The target was a bacterial acyl carrier protein, one of a family of small proteins that ferry growing acyl chains between enzymes. Its site combined a largely hydrophobic helical surface with neighboring loops and a rim of charged side chains.

Target sequence: MGRKITFEEFRRIIAEELDVDESQVVPEASFVEDLLADSIRLVEMMLRLEEMGITIPVDVAWEVRTVGDAYRFYAEQVGGRTGP

The binder was a nanobody (VHH), which began with this sequence: EVQLVESGGGVVQPGRSLRLSCAASGFTLSDFDMHWVRQAPGKGLEWIGNIDIGGTTNYNPSLKSLVTISRDDSTNTLYLQMNSLRAEDTAIYYCARLAIYPGDDGGSEFSLSWGKGTLVTVSS

Backbone model:
């Protein structure tokens, strides 16, 4: 259950959270410009990603523009974020 | 440098009220969408609500009768008022700033900045 999800699984979750077609959720799609996410939707999406095993660093800002950026951030967290 | 410092947490009896503060520095608080979230022990993050640039508040439907978000622009401070506290409200409470700004390629980027949190323990 702790395995890294695939990009296809990731994009499906984003499509559900942002209420958009999966076909719009491509790596180069911008959350703000292409998927029209607002402030609340962005935060809710990040909370859903936490349920999947992404823990948002509470003392570190992170920057995201596209779906590909977000998946890359997720993949880095799963690979490197083990807190003893 | 953007900083968010939560305060006002502590041990409080069930049924009481508590107001949390989030002191912002490095930016003008009223220029951004500001959010409160919390994390109960062993649980994930739960969105409480926000106050947008225009001052409009939105709340998690499950909490809306118990919480009020406000800000004081003169002190650059965000507030979370909580009423009728229950043991299940025990959590670390964080404020967060969502910023949306132009990226290098003409698109928009977003950035989420978090405070370190303040612990609220509701216990008799």
């Amino acid at each position: 259950m702790g395995r890294k999800i695939t990009f296809e699984e990731f994009r499906r979750i984003i499509a559900e959270e942002l209420d958009v077609d999966e076909s719009q959720v491509v790596p180069e799609a911008s959350f703000v410009e292409d998927l029209l996410a607002d402030s609340i939707r962005l935060v809710e999406m990040m909370l859903r990603l936490e349920e999947m095993g992404i823990t948002i660093p509470v003392d570190v800002a992170w920057e995201v523009r596209t779906v590909g950026d977000a998946y890359r951030f997720y993949a880095e967290q799963v690979g490197g974020r083990t807190g003893p | 440098e953007v900083q968010l410092v939560e305060s006002g947490g502590g041990v409080v009896q069930p049924g009481r009220s508590l107001r949390l503060s989030c002191a912002a520095s490095g930016f003008t608080l009223s220029d951004f969408d500001m959010h409160w979230v919390r994390q109960a022990p062993g649980k994930g993050l739960e969105w409480i609500g926000n106050i947008d640039i225009g001052g409009t508040t939105n709340y998690n439907p499950s909490l809306k009768s118990l919480v009020t978000i406000s800000r004081d622009d003169s002190t650059n401070t965000l507030y979370l008022q909580m009423n009728s506290l229950r043991a299940e409200d025990t959590a670390i409470y964080y404020c967060a700033r969502l910023a949306i700004y132009p990226g290098d390629d003409g698109g928009s980027e977003f950035s989420l900045s978090w405070g370190k949190g303040t612990l609220v323990t509701v216990s008799s």

Every structure and outcome described here was computed, and nothing about binding was measured. Residues are numbered sequentially along each chain, not by an antibody scheme.

In the starting model, the nanobody's CDR1, CDR2 and framework met the target helix running from Ser39 to Glu50. Its long CDR3 reached across target Leu42 and Met46 toward Val32 and the loop holding Glu63, Val64 and Arg65. All mutations were in the binder, and each variant was built on and compared with the running best, initially the starting design.

## Variant 1: Leu112→Arg

Leu112, in CDR3, rested against target Met46 and shared a backbone hydrogen bond with target Trp62. Arginine here was predicted to be strongly deleterious. The model found no reliable pose, so the new contacts were unknown, but a charged group would probably be poorly accommodated against methionine.

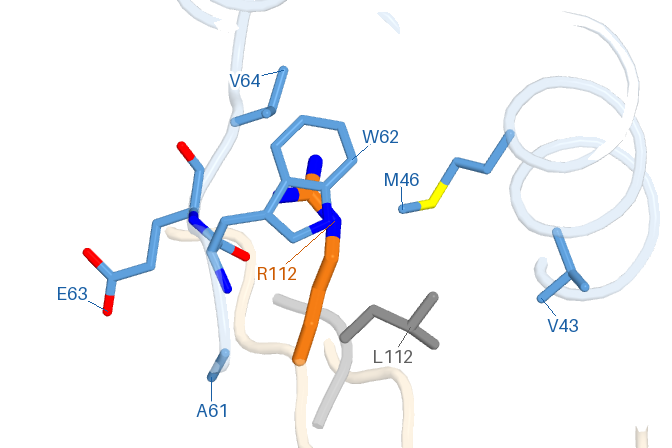
Leu112→Arg is overlaid on the earlier pose near target Met46 and Trp62, with the old side chain gray, the new one orange and target residues blue. Dashes in these pictures mark polar contacts in a single prediction; the text follows the consensus of the predictions, so the two can differ.

## Variant 2: Leu98→Arg/Leu112→Val

Two CDR3 leucines changed together: Leu98, which lay against target Ser39 and Leu42, and Leu112, which covered target Met46. The result was a large predicted loss, with no dependable placement of the nanobody. Burying a charge at 98 or shortening the side chain at 112 could each have been responsible.

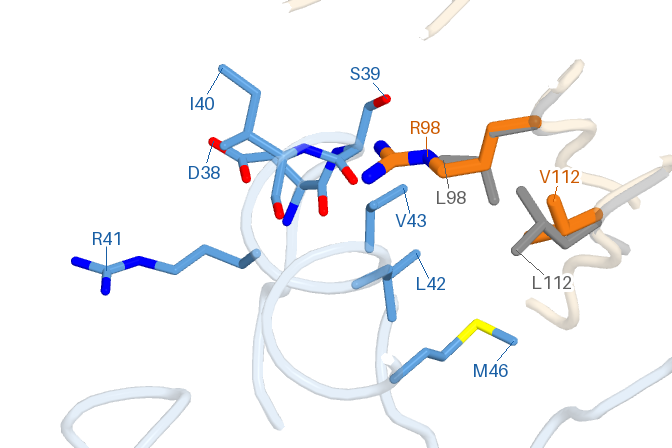
Leu98→Arg/Leu112→Val is superimposed on the earlier pose beside target Ser39, Leu42 and Met46.

## Variant 3: Asp33→Glu

In CDR1, Asp33 touched target Ser39 and formed a hydrogen bond with it. Lengthening the acid by one methylene was predicted to be neutral, and the mutation was not kept. Glu33 preserved the hydrogen bond, although binder His35 lost its hold on Ser39 and binder Leu98 parted from target Leu42. The interface apparently tolerated this local rearrangement.

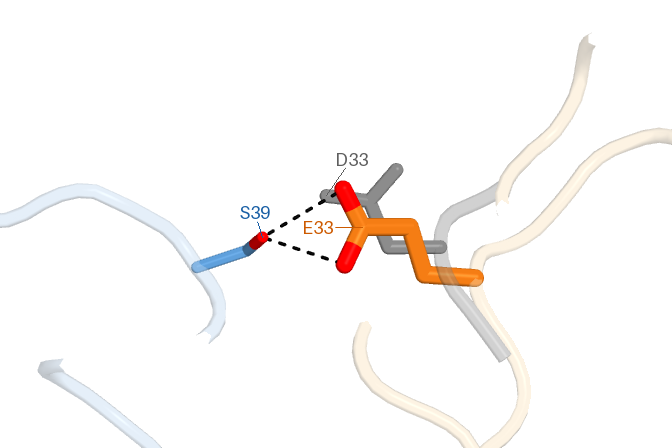
Asp33→Glu is shown with target Ser39.

## Variant 4: Asp105→Leu/Ser113→Asn

Asp105 of CDR3 formed a salt bridge with target Arg65, while Ser113 only grazed target Ala61. Replacing both was predicted to be harmless, though it offered no advantage. Leu105 made minimal contact with Arg65, Asn113 had no consistent partner, and binder Tyr101 lost its hydrogen bond to target Glu63. The salt bridge therefore seemed dispensable, as ion pairs exposed to water often are.

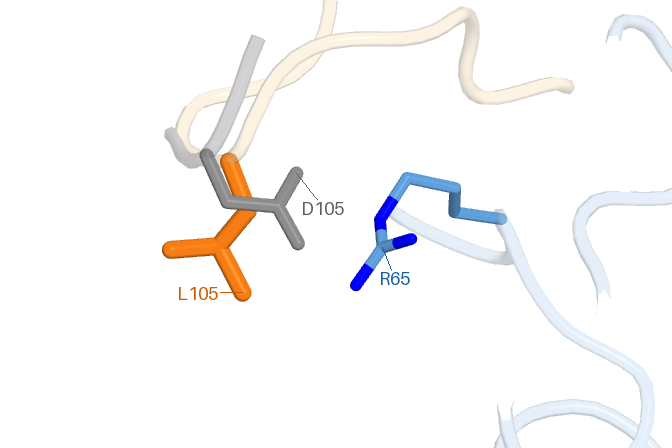
Asp105→Leu is shown beside target Arg65.

## Variant 5: Ser108→Gly/Phe110→Asn

Within CDR3, Ser108 touched target Val32 and hydrogen-bonded to Glu33. Phe110 nestled among target Phe31, Leu42, Met46 and Val64, pairing its backbone with that of Val64. By the model, the double mutant was far less likely to bind, and it yielded no trustworthy complex. A small amide would be a poor match for that hydrophobic cluster, although glycine may also have loosened the loop.

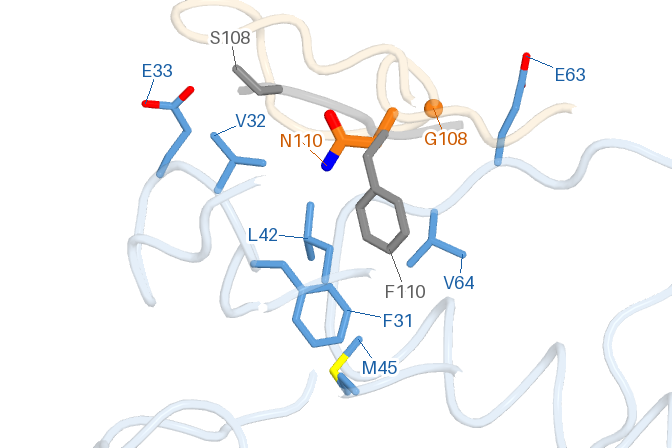
Ser108→Gly/Phe110→Asn is laid over the earlier pose, with target Phe31, Val32, Glu33, Leu42 and Val64.

## Variant 6: Phe110→Pro

Here Phe110 alone was replaced, at the position that both filled the hydrophobic cluster and bonded to the backbone of target Val64. Proline was predicted to be very harmful. No pose could be assigned with confidence. Proline lacks both the reach of a phenyl ring and a backbone NH, so it may have undermined packing and hydrogen bonding at once.

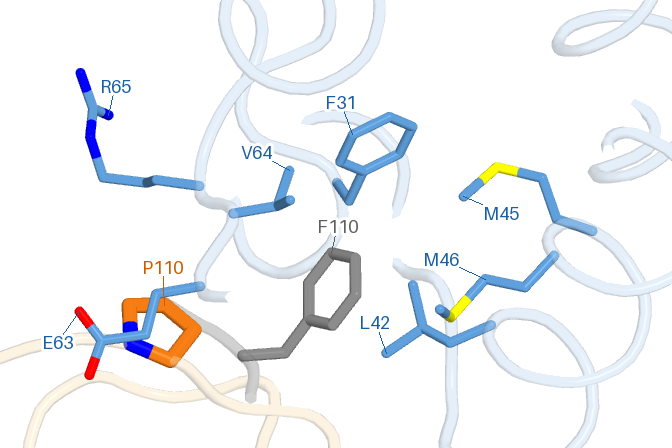
Phe110→Pro is placed on the earlier pose among target Phe31, Leu42, Met46 and Val64.

## Variant 7: Gly107→His/Phe110→Tyr

Gly107 of CDR3 lightly brushed target Glu33 and Arg65, while the ring of Phe110 faced target Leu42, Met46 and their nonpolar neighbors. This pair of mutations was predicted to be deleterious and left the binding geometry uncertain. The tyrosine hydroxyl may have lacked room or a polar partner, but a cost from histidine could not be excluded.

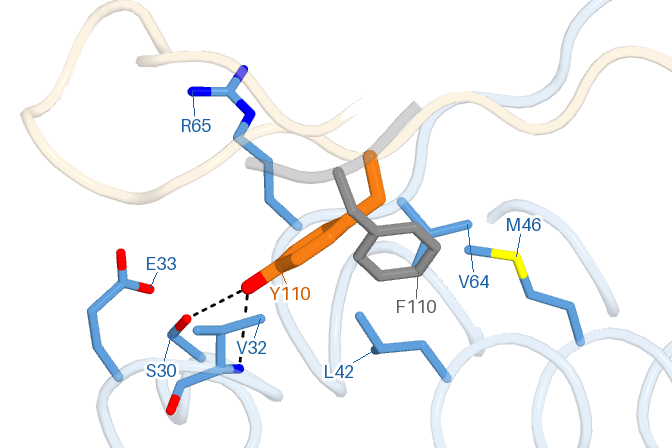
Phe110→Tyr is shown with target Leu42, Met46 and Val64.

## Variant 8: Asp33→Glu/Ser111→Thr

Asp33, a hydrogen-bond partner of target Ser39, changed along with CDR3 Ser111, which skimmed target Ala61, Trp62 and Glu63. The variant was about as likely to bind as the running best, by the model, and was set aside. Thr111 settled against Trp62 and Glu63, and Glu33 still bonded to Ser39, but binder His35 lost contact with target Ser39 and Ile40. Small gains and losses may have cancelled.

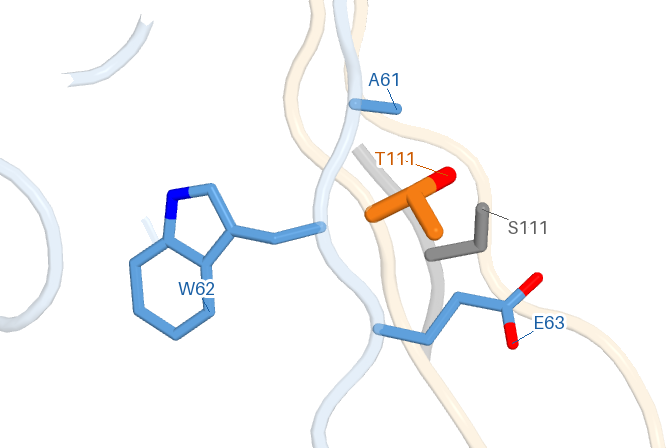
Ser111→Thr appears next to target Ala61, Trp62 and Glu63.

## Variant 9: Glu109→His/Phe110→Val

Glu109 in CDR3 leaned on target Arg65 and lay near the like charge of target Glu63. Its neighbor Phe110 occupied the hydrophobic cluster. Together the mutations were predicted to be neutral, and neither was retained.

His109 touched both Glu63 and Arg65 and hydrogen-bonded to the former. Val110 kept the backbone bond to target Val64, but its packing was reduced to Leu42. Relief of charge repulsion may have offset the poorer filling of the cluster.

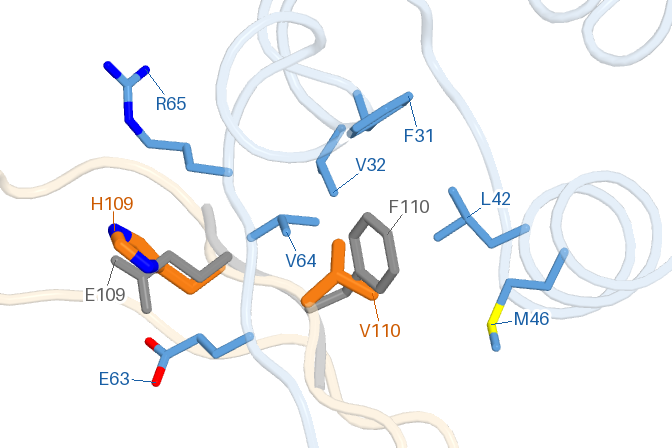
Glu109→His/Phe110→Val is shown with target Leu42, Glu63, Val64 and Arg65.

## Variant 10: Ser111→Phe/Leu112→Lys

Ser111 had only glancing contact with the target around Trp62, whereas Leu112 bonded to the Trp62 backbone and lay on target Met46. A large predicted loss followed their replacement, and the model could not settle on a complex. Lysine probably met the same difficulty as arginine at 112, though the bulky phenylalanine could have contributed.

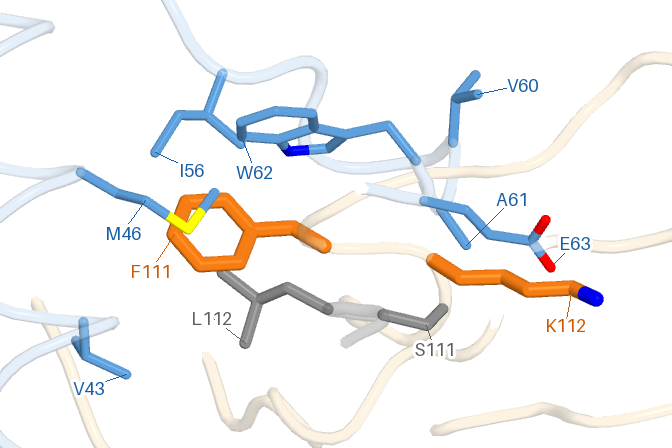
Ser111→Phe/Leu112→Lys is overlaid on the earlier pose near target Met46, Ala61, Trp62 and Glu63.

## Variant 11: Phe110→Arg

Arginine took the place of the ring that contacted target Phe31, Leu42, Met46 and Val64. The model judged this nanobody much less likely to bind and gave it no reliable pose. Removing water from a guanidinium group is costly, and these nonpolar residues presumably offered little in return.

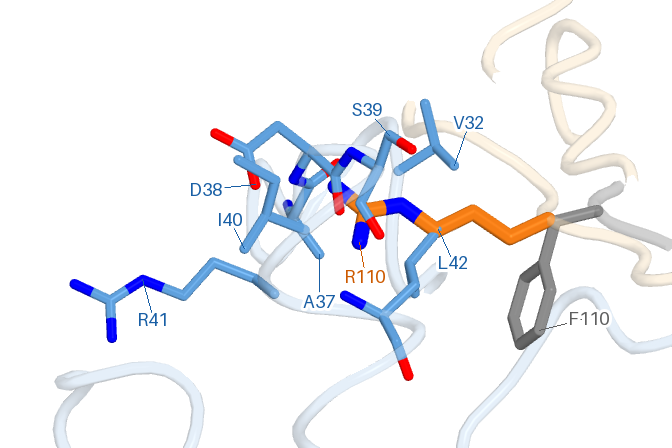
Phe110→Arg is superimposed on the earlier pose, with target Val32, Asp38, Ser39 and Leu42.

## Variant 12: His35→Tyr/Asp105→Gln

His35 in CDR1 hydrogen-bonded to target Ser39 and fitted against Ile40 and Val43, while Asp105 paired with target Arg65. The combination was predicted to be harmful, and its contacts were too uncertain to interpret. Because losing the salt bridge had been tolerated in variant 4, the larger ring at 35 was the likelier cause, though it was not tested alone.

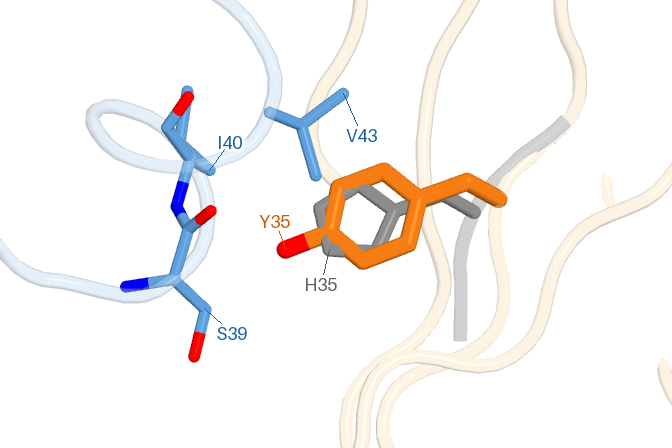
His35→Tyr is shown against target Ser39, Ile40 and Val43.

## Variant 13: Glu109→Tyr

The running best was still the starting design, in which Glu109 touched target Arg65 and sat close to the negative charge of Glu63. Tyrosine was predicted to be beneficial, and this variant became the running best.

Tyr109 lay along target Glu63, Val64 and Arg65, and binder Leu98 gained contact with target Val43. The hydrogen bonds from binder Ser108 to target Glu33 and from binder Leu112 to target Trp62 were lost. Removing the repulsion while adding contact area probably outweighed those losses.

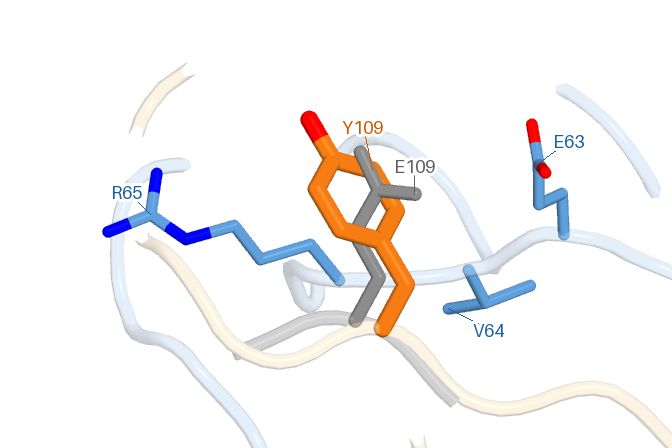
Glu109→Tyr is shown alongside target Glu63, Val64 and Arg65.

## Variant 14: Asp33→Leu/Ser113→Tyr

With Tyr109 in place, Asp33 still bonded to target Ser39, and Ser113 scarcely reached target Ala61. Mutating them was predicted to be strongly deleterious. Tyr113 found target Asp59 and Val60, but Leu33 hardly touched Ser39. Binder His35 lost its bond to that serine, and both His35 and binder Asn50 came away from target Ile40. Either mutation could have disturbed the fit against the helix.

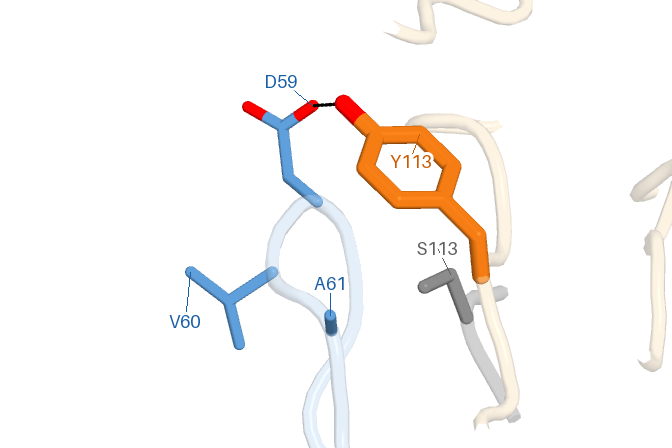
Ser113→Tyr appears with target Asp59, Val60 and Ala61.

## Variant 15: Asp33→Tyr/Asn58→Leu

Both original residues faced the target helix, Asp33 at Ser39 and Asn58 of CDR2 at Ile40. Their replacement brought a large predicted loss. Tyr33 made no lasting contact, and Leu58 only grazed Ile40. Binder His35 no longer bonded to Ser39, and binder Ile100 left target Val32. A bulky residue at 33 may have crowded this region, although weaker contact at 58 could also have mattered.

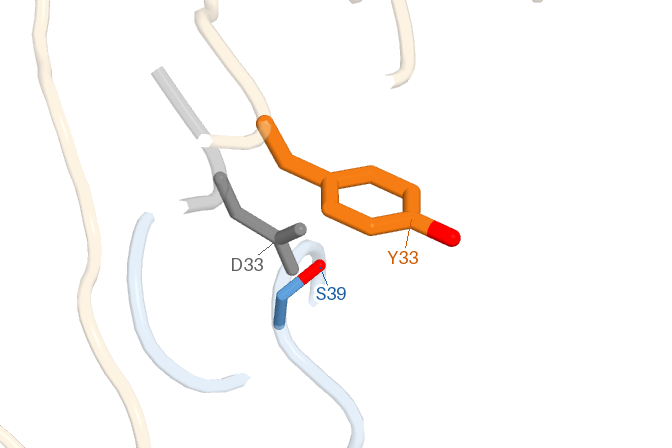
Asp33→Tyr is shown near target Ser39.

## Variant 16: Phe32→Asp/Tyr109→Ser

Phe32 in CDR1 had no persistent contact with the target, while Tyr109 spanned target Glu63, Val64 and Arg65. The pair of mutations was predicted to be helpful, and both were carried into the running best.

Ser109 hydrogen-bonded to Glu63 and still touched Arg65, whereas Asp32 found no partner. The backbone of binder Gly106 bonded to Arg65, and binder Ser108 regained its bond to target Glu33. Meanwhile the binder lost the Asp105 salt bridge, the Tyr101 bond to Glu63 and the Ile100 contact with target Val32. A small hydrogen-bond donor plausibly suited Glu63, but the contacts could not explain any contribution from Asp32.

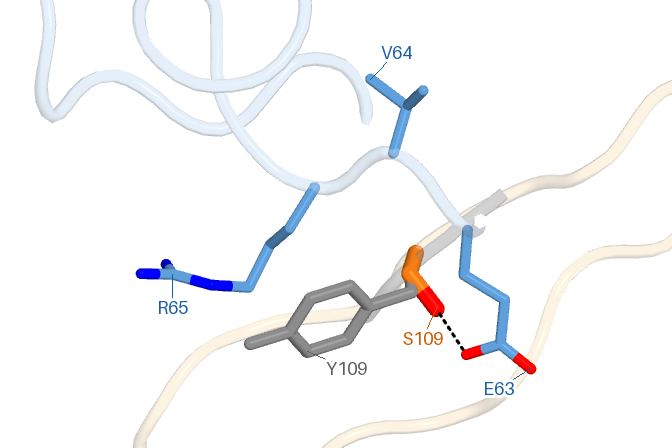
Tyr109→Ser is shown with target Glu63, Val64 and Arg65.

## Variant 17: Asp33→Glu/Gly107→Leu

In the new running best, Asp33 remained bonded to target Ser39, and Gly107 lay just within reach of target Glu33 and Arg65. By the model, this variant was far less likely to bind.

Glu33 kept the serine bond, while Leu107 merely brushed target Ser30, Glu33 and Arg65. The Asp105 salt bridge returned, among other gains, but binder His35 lost its bond to Ser39, and binder Leu45 and Asn50 left target Glu50 and Ile40, respectively. Since Glu33 had been tolerated earlier, leucine or the changed background may have been responsible. The contacts did not clearly account for so large a loss.

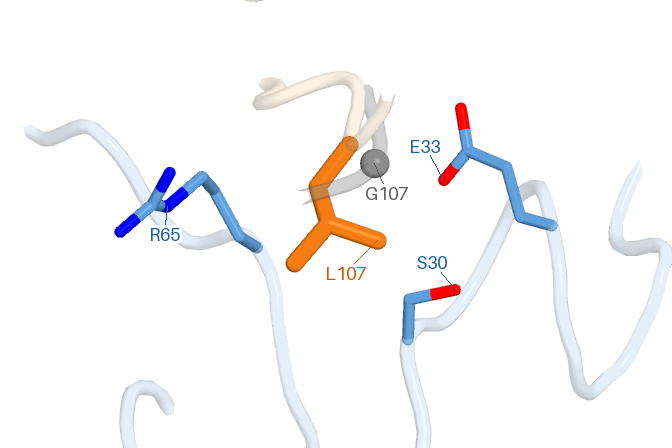
Gly107→Leu appears beside target Ser30, Glu33 and Arg65.

## Variant 18: Asp33→Gly/Gly107→Tyr

These mutations removed the Asp33 side chain that bonded to target Ser39 and put a ring at Gly107, previously in faint contact with target Glu33 and Arg65. The outcome was a predicted gain, and the variant became the running best.

Tyr107 spread over target Ser30, Glu33 and Arg65. Binder Asp105 recovered its salt bridge to Arg65 as the Gly106 backbone bond disappeared. Gly33 had little contact with Ser39, but binder His35 kept its bond there. A flat ring with a polar tip may have suited the charged rim, while glycine left room for His35. Neither effect was isolated.

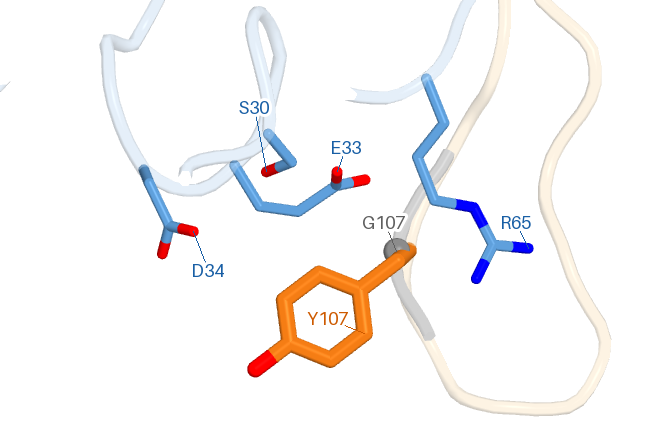
Gly107→Tyr is shown with target Ser30, Glu33, Asp34 and Arg65.

## Variant 19: His35→Tyr/Ser111→Leu

His35 bonded to target Ser39 and touched Ile40 and Val43, while Ser111 now rested on target Asp59. Enlarging both was predicted to be very harmful.

The nanobody shifted on the target. Tyr35 bonded to the side chain and backbone of Ser39 and still touched Val43, and Leu111 met target Trp62 and Glu63. Binder Leu112 and Trp114 also gained contacts, but framework Val37, Leu45 and Trp47 lost theirs with target Leu47, Glu51 and Ile40, respectively. The new local interactions probably came at the expense of the wider fit.

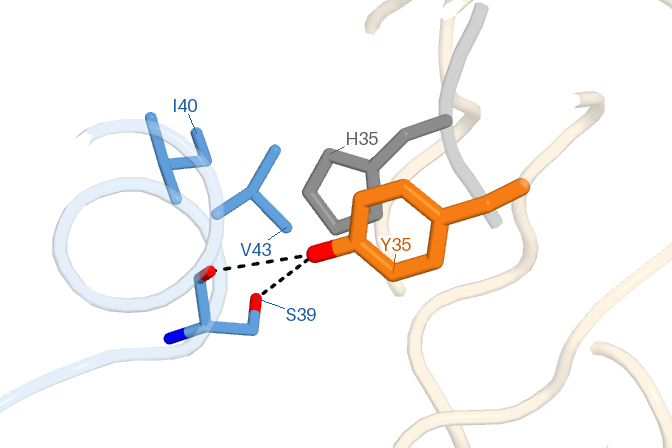
His35→Tyr is shown beside target Ser39, Ile40 and Val43.

## The resulting design

Variant 18 was the overall best. It carried Phe32→Asp/Asp33→Gly/Gly107→Tyr/Glu109→Ser, had a confidently predicted interface and was, by the model, far more likely to bind than the starting design.

Final sequence: EVQLVESGGGVVQPGRSLRLSCAASGFTLSDDGMHWVRQAPGKGLEWIGNIDIGGTTNYNPSLKSLVTISRDDSTNTLYLQMNSLRAEDTAIYYCARLAIYPGDDGYSSFSLSWGKGTLVTVSS

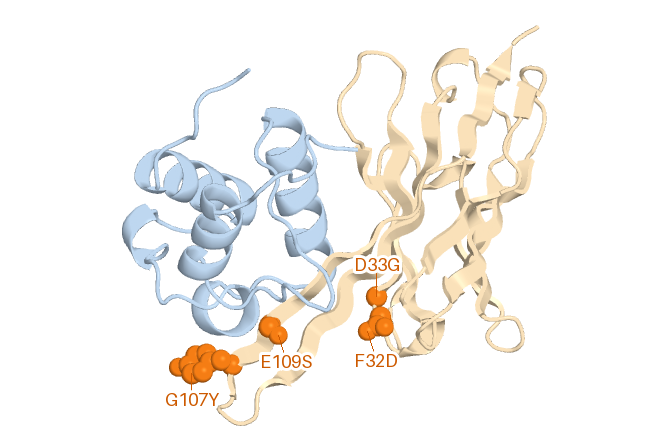
The whole final complex is shown with the target pale blue, the binder pale orange and the side chains that differ from the start as orange spheres.

## What the target asked of a binder

The predictions favored a nonpolar center, with binder Leu98, Phe110 and Leu112 covering the surface around target Leu42 and Met46, and the backbone at 110 paired with target Val64. Every variant that put a charge, a polar group or proline into this center was a predicted loss. Valine at 110 was tolerated in the company of His109.

Along the target helix, the model preferred histidine at binder 35, bonded to Ser39, with framework Val37, Leu45, Trp47 and Trp114 covering the stretch around target Ile40 and Leu47. Binder position 33 accepted glycine or aspartate, and glutamate less consistently. Variants with leucine or tyrosine there, or tyrosine at 35, fared poorly, though each carried a second mutation.

At the charged rim, the clearest lesson was to avoid an acid at binder 109, next to target Glu63. The predictions favored uncharged serine or tyrosine there and, in combination with Gly33, a tyrosine at 107 lying across target Ser30, Glu33 and Arg65.